The target is a DUF3592 domain-containing protein from Cytophagales, and the sequence used here may be just one domain of it.

Target sequence: MSKKEEKMKRFLNEGHLALLVGISAFTYFLYIGLNRESITSPKDLVEIEGAYEKHSFKDNTGFKNFTHEYYIWTDNHRNTFQIKADYLNIFNRKNFLSNINLGDKIKFTIPSKSVESLDSKKNIQVTSIEVEGNTYLDKNKVLEIERDIASSKDDYFIGAGFLIAGLFGYLRKRK

Starting binder, a helical miniprotein of 79 residues: QEYDYNDDDEYMDLDFALRQARRQIREAAKDNPEKRKKGEREYQKIEKQAFKEFKENGGKAAGTIRSIRAAVPAVIAAL

Folding the sequences together gives this model.
Amino acid sequence: MSKKEEKMKRFLNEGHLALLVGISAFTYFLYIGLNRESITSPKDLVEIEGAYEKHSFKDNTGFKNFTHEYYIWTDNHRNTFQIKADYLNIFNRKNFLSNINLGDKIKFTIPSKSVESLDSKKNIQVTSIEVEGNTYLDKNKVLEIERDIASSKDDYFIGAGFLIAGLFGYLRKRK
Amino acid sequence: QEYDYNDDDEYMDLDFALRQARRQIREAAKDNPEKRKKGEREYQKIEKQAFKEFKENGGKAAGTIRSIRAAVPAVIAAL
């Protein structure tokens, strides 16, 4: 065993890896929790318009097929418009696909903070979808979902759990 | 065929240029159903050739975007 391998094995045996992982995960979840965006009012949303060009709706992608990639493009904005996975249960996908035609006037709402990203290459989350007077993603239901998310303390509990587990792992191995 | 449109700036530039071309052709034909059908057929040819060229050029969009922009006036004139 080389000196490098012996030093690494000693580092792991002293529980430093467990502590490092625990602190890193805690910091990440604390950062997320402190910087959680809050979209709780219609005042936080801005309406934009375009003409429908195309879409891509893919399910069961990414890690263990948990990822859902629902995108819409228009002819007047560079951006990819994305339907957040949290909204898919209230998105009327079937009727959208049956009724949408090239060039149809499409109205989105987006978070007011996303307006600065219009016509950049960034994806923009949409919070409502209306085509020719028909609603396919309801703004008020999206706001209810976002209020539920904003009231959740799950990130803090998850972070605390990682910190406690990391500390426990460190303390066990030190003695 | 399968591009990750979130991670490829060249693909995003090409895609937007194609969407602009399709819109321009559609606007030129908007009051005539037969012109709309012809314009869409011509657009599909432009799109197919553009992606072929993009792949052949190693995923570089600039030359292809120039070709797309040059083709649009010719399609409109032929409507």

The site combines strands, carrying target residues E53, K54, S56, K58, Y71 and W73, with loops that include D75 through N79, L102 and K121. All structures and binding outcomes here are computed, not measured. Each replacement names a binder residue, and each variant is built from and compared with the best design so far.

## Position 16

Problem: For predicted binding, is F16W an improvement or a regression?

Solution: An improvement, and it is carried forward. In helix 2, F16 rests against target H77 and R78. Tryptophan keeps those contacts and adds D75 and N76, so its larger ring probably helps by covering more of the loop.

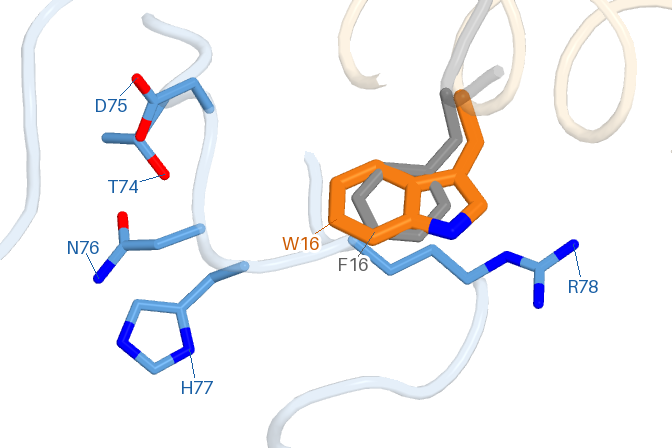
F16W beside target T74 through R78, with the old side chain gray, the new one orange and target residues blue. In every panel, a dashed line is a polar contact in that particular model; the discussion ignores those that don't recur across predictions.

## Position 5

Problem: Is Y5F predicted to enhance affinity, reduce it or be neutral?

Solution: Neutral, so Y5 stays. Removing this helix 1 hydroxyl ends a contact with target Y71, while binder Q20 gains a hydrogen bond to the backbone of target D75. The two may offset each other.

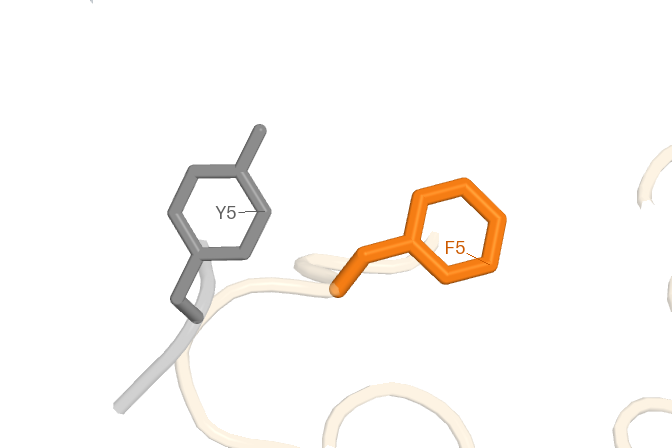
Y5F, with the old binder laid onto the new pose.

## Positions 6, 47 and 51

Problem: What do N6Y, E47K and F51M do to modelled binding?

Solution: They enhance it, and all are kept. In helix 1, N6 has no stable contact at this stage, whereas tyrosine lies against target S56, Y71 and W73, a natural setting for an aromatic ring. Binder D9 also settles against target K121. Positions 47 and 51, in helix 3, make no lasting contact before or after, though the gain belongs to the set.

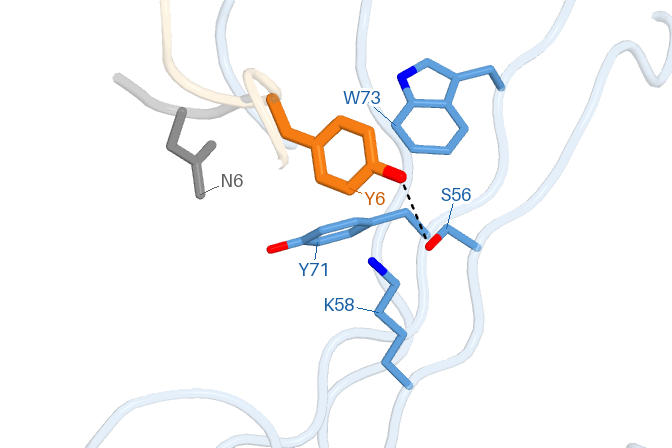
N6Y beside target S56, K58, Y71 and W73, with the old binder laid onto the new pose.

## Positions 13, 23 and 26

Problem: Does a variant with D13E, R23N and R26K retain less predicted affinity?

Solution: Yes, far less. All three sit in helix 2. D13 forms salt bridges with target R78 and K121, but the longer glutamate keeps only K121. N23 still meets target D75, and K26 trades contact with L102 for a salt bridge to D75. Binder D9 and M12 lose K121, so conserving charge at 13 and 26 does not conserve the surrounding network.

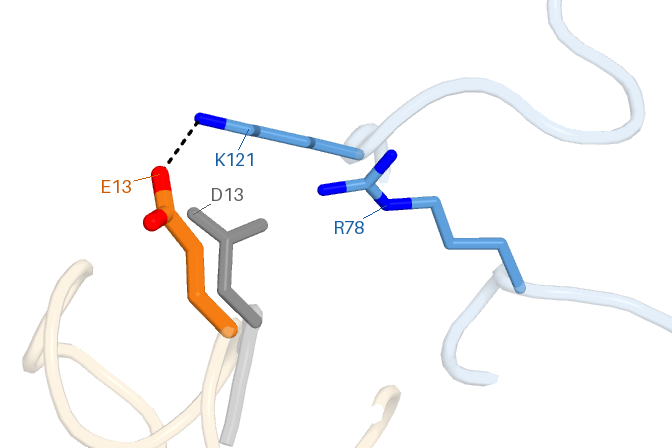
D13E beside target R78 and K121.

## Position 43

Problem: How does Y43W look for binding in the model?

Solution: Unremarkable, with binding about unchanged, and it is not kept. Neither ring at this helix 3 position engages the target.

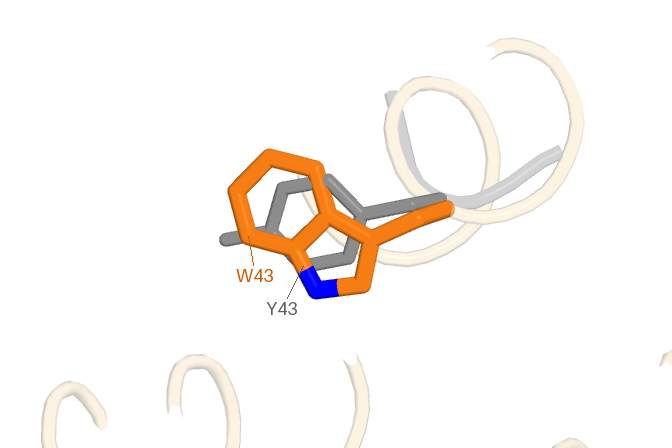
Y43W, with no target residue close enough to draw.

## Position 10

Problem: Would E10Q be expected to make the binder better?

Solution: Probably not; it looks unchanged, and E10 stays. The lost helix 2 charge has no steady target partner, and glutamine finds none.

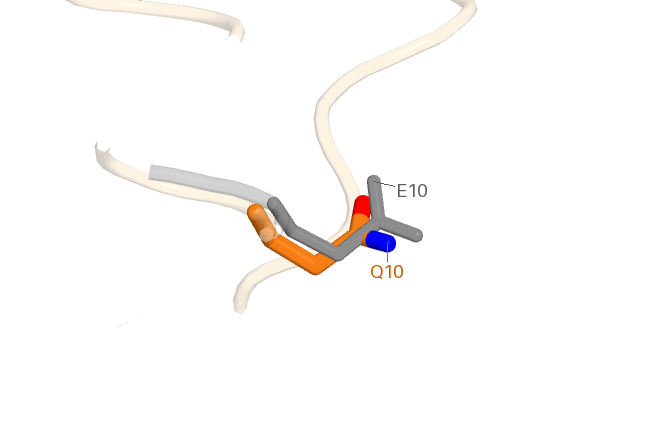
E10Q, with no target residue nearby.

## Positions 6, 20 and 78

Problem: Are Y6D, Q20R and A78L together a predicted improvement or regression?

Solution: A regression. Aspartate at 6 keeps target Y71 but loses S56 and W73, and brings a negative charge near E69, where repulsion is plausible. In helix 2, R20 loses glutamine's faint contact with target D75. Binder position 78, in helix 4, stays out of contact.

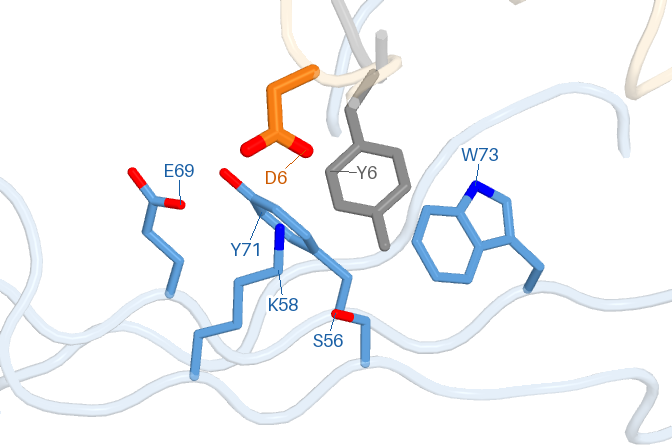
Y6D beside target S56, K58, E69, Y71 and W73.

## Positions 9 and 20

Problem: How would you classify the computed effect of D9P with Q20R?

Solution: Affinity-reducing. D9, in helix 2, nestles against target K121 and forms a salt bridge with it. Proline only grazes that lysine, has no charge and can strain a helix. R20 again loses the light touch on target D75, so the cost cannot be pinned on either alone.

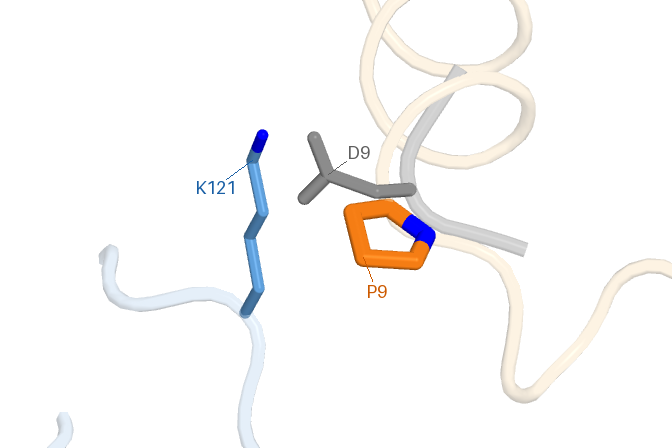
D9P beside target K121.

## Position 22

Problem: What does R22Q do to predicted binding?

Solution: It impairs it severely. From helix 2, R22 forms a salt bridge with target E53 and leans on L102; the shorter, neutral glutamine does neither. Binder R19 and R23 pair with E53 instead, but other links fail: Y6 to target S56, W16 to D75, and the D9 salt bridge to K121. R22 appears to hold the wider interface in register.

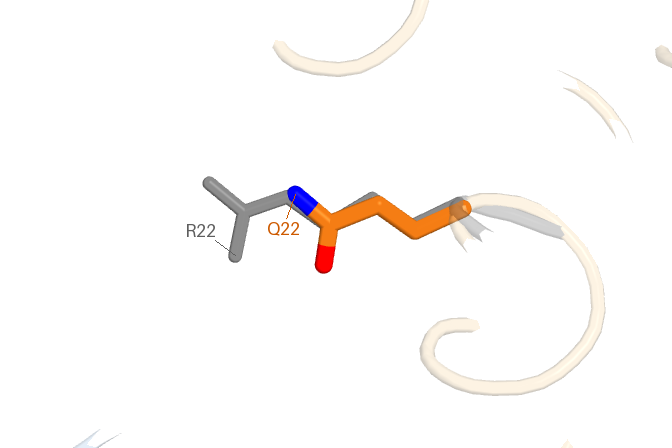
R22Q, with the old binder laid onto the new pose.

## Positions 6, 19 and 23

Problem: Do Y6T, R19M and R23Q leave less modelled affinity?

Solution: Yes, much less. The small T6 merely brushes target Y71. In helix 2, R19 lies along target E53 and W73 and hydrogen-bonds to the backbone of T74, H77 and R78. Methionine preserves the packing but has no side-chain donors for those bonds. Q23 still meets target D75. The losses at 6 and 19 may both contribute.

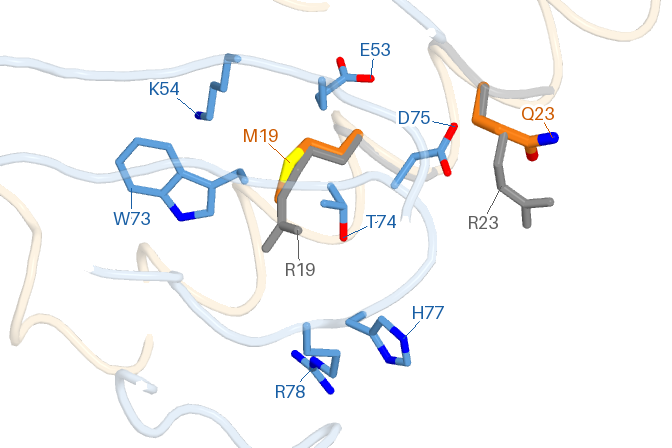
R19M and R23Q near target E53, W73, T74, D75, H77 and R78.

## Position 24

Problem: How does Q24N look for predicted binding?

Solution: Much the same, so it is left out. Neither amide at this helix 2 position has a steady hold on the target.

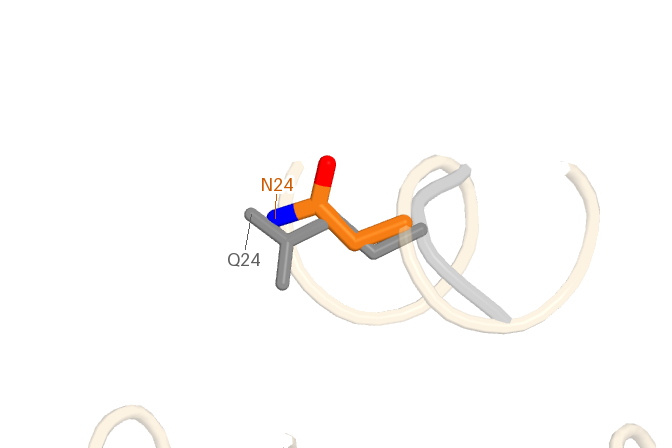
Q24N, with no target residue within drawing range.

## Positions 6, 16 and 20

Problem: Would Y6D, W16F and Q20R make a better binder in the model?

Solution: Probably not; it looks far worse. D6 swaps broad ring packing for a hydrogen bond to target Y71, and F16 no longer reaches D75, which R20 only skims. The salt bridge from binder D9 to target K121 also goes. Shrinking both aromatic contacts is a plausible cause.

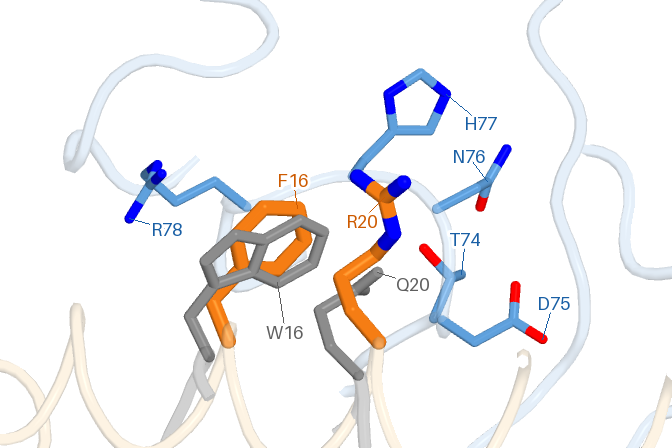
W16F and Q20R beside target T74 through R78.

## Positions 4, 9 and 19

Problem: Does predicted binding improve or regress with D4S, D9A and R19F?

Solution: It regresses sharply. The model cannot place this variant reliably, so its contacts are unknown. The replacements remove the groups behind the salt bridges from D4 (helix 1) to target K58 and from D9 to K121, along with R19's bonds to the target backbone.

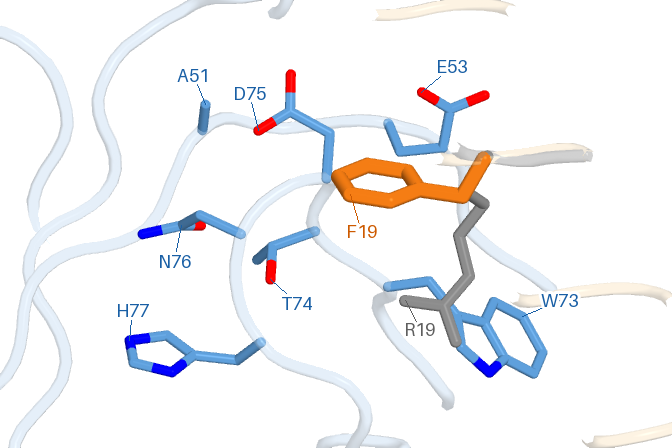
R19F near target E53 and W73 through H77, with the variant laid onto the earlier design's pose.

## Positions 12, 19 and 26

Problem: Is the variant with M12R, R19L and R26E predicted to enhance or reduce affinity?

Solution: It is strongly affinity-reducing, again with no trustworthy pose. In helix 2, M12 normally rests on target K121, which might repel an arginine. Leucine cannot supply R19's hydrogen bonds, and R26E reverses the charge of a residue touching target L102. Their shares of the loss are unresolved.

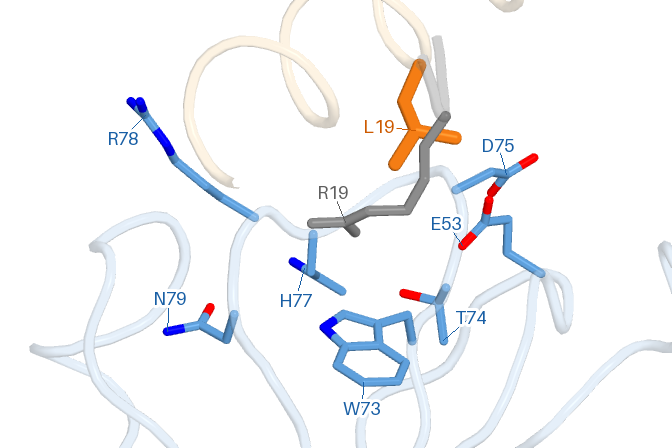
R19L near target E53, W73, T74, D75, H77, R78 and N79.

## Positions 20 and 24

Problem: What do Q20R and Q24N do to computed binding?

Solution: They leave it about unchanged and are not kept. R20 grazes target D75 as glutamine does, and N24 makes no stable contact. This suggests that the earlier losses involving Q20R owe more to its companion replacements.

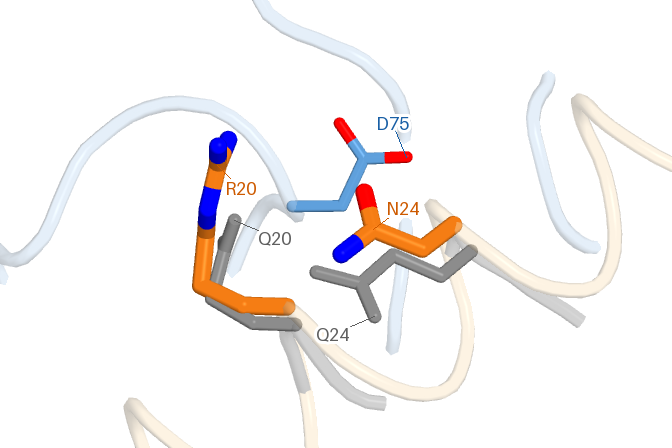
Q20R and Q24N, with target D75.

## Positions 1 and 3

Problem: Does the variant with Q1D and Y3S retain less predicted affinity?

Solution: No, it holds more, and both are carried forward. Neither Q1, at the N-terminus, nor Y3, in helix 1, engages the target. Now D1 forms a salt bridge with target K58, while S3 tucks against that lysine and hydrogen-bonds to it. An acid and a hydroxyl both suit its amino group. Binder E2 gains a salt bridge to target K54, although binder K47 also approaches that positive charge.

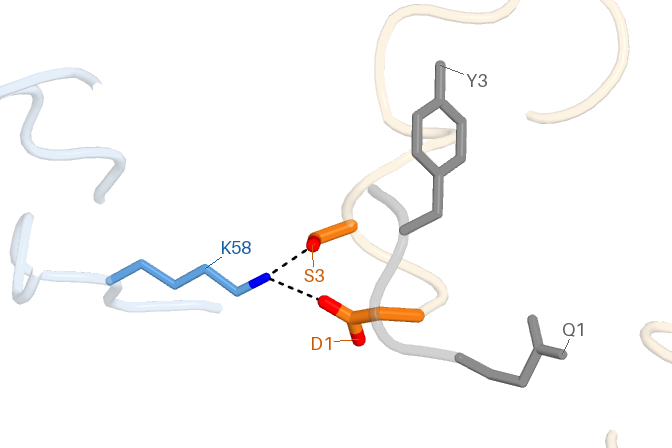
Q1D and Y3S beside target K58, with the old binder laid onto the new pose.

## Positions 9 and 23

Problem: How do D9E and R23M look for modelled binding?

Solution: About level, and neither is kept. E9 touches target K121 without the salt bridge, and M23 takes over arginine's contact with D75. Those particular charge interactions seem dispensable here.

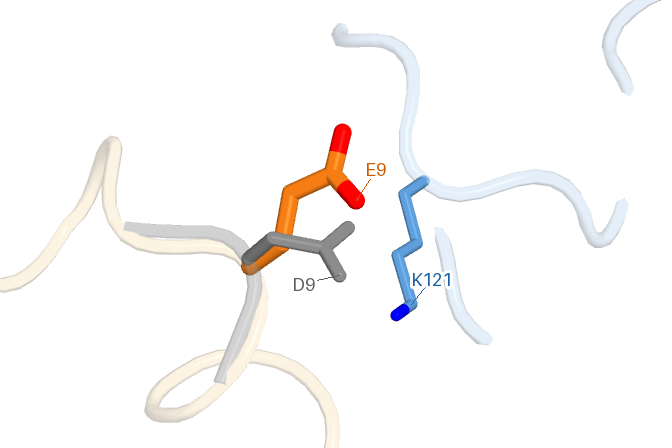
D9E beside target K121.

## Positions 6, 16 and 24

Problem: Would Y6N, W16F and Q24A be expected to improve the binder?

Solution: Probably not; it looks far worse. N6 hydrogen-bonds to target T80 but abandons S56, Y71 and W73, while F16 gives up D75 and N76. A24 remains out of contact. Binder S3 loses its packing against target K58, and R19 comes near the like-charged K54. The result again fits a preference for large rings at 6 and 16.

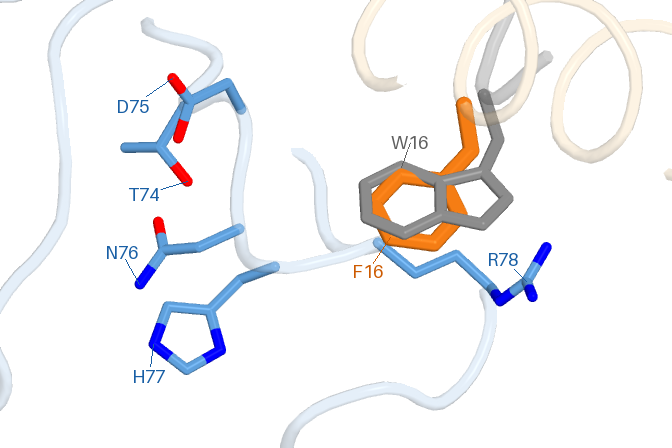
W16F beside target T74 through R78.

## What this target wants

The best design carries Q1D, Y3S, N6Y, F16W, E47K and F51M. Its predicted binding is far better than the start's, with a confidently modelled interface.

Final sequence: DESDYYDDDEYMDLDWALRQARRQIREAAKDNPEKRKKGEREYQKIKKQAMKEFKENGGKAAGTIRSIRAAVPAVIAAL

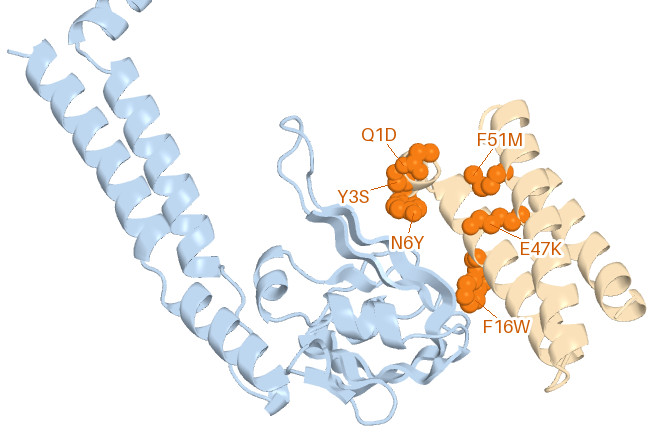
The final complex, target pale blue and binder pale orange, with side chains that differ from the start as orange spheres.

The predictions favor tryptophan at binder position 16, covering target D75 through R78, and arginine at 22, joining E53 and L102. Single replacements support both. Combined replacements point to tyrosine at 6 against target S56, Y71 and W73, and arginine at 19 for hydrogen bonds to the target backbone.

Around that core, the favored design meets positive target residues with acidic or small polar side chains: D1 and S3 at K58, E2 and D15 at K54, D9 at K121, and D13 at R78 and K121. Binder M12 and R26 add packing against target K121 and L102.

The predictions argue against shrinking the rings at 6 and 16, replacing the arginines at 19 and 22, or putting proline at 9, though only positions 16 and 22 are tested alone. The replacements tried at 5, 10, 20, 24 and 43 appear tolerated but offer no predicted gain.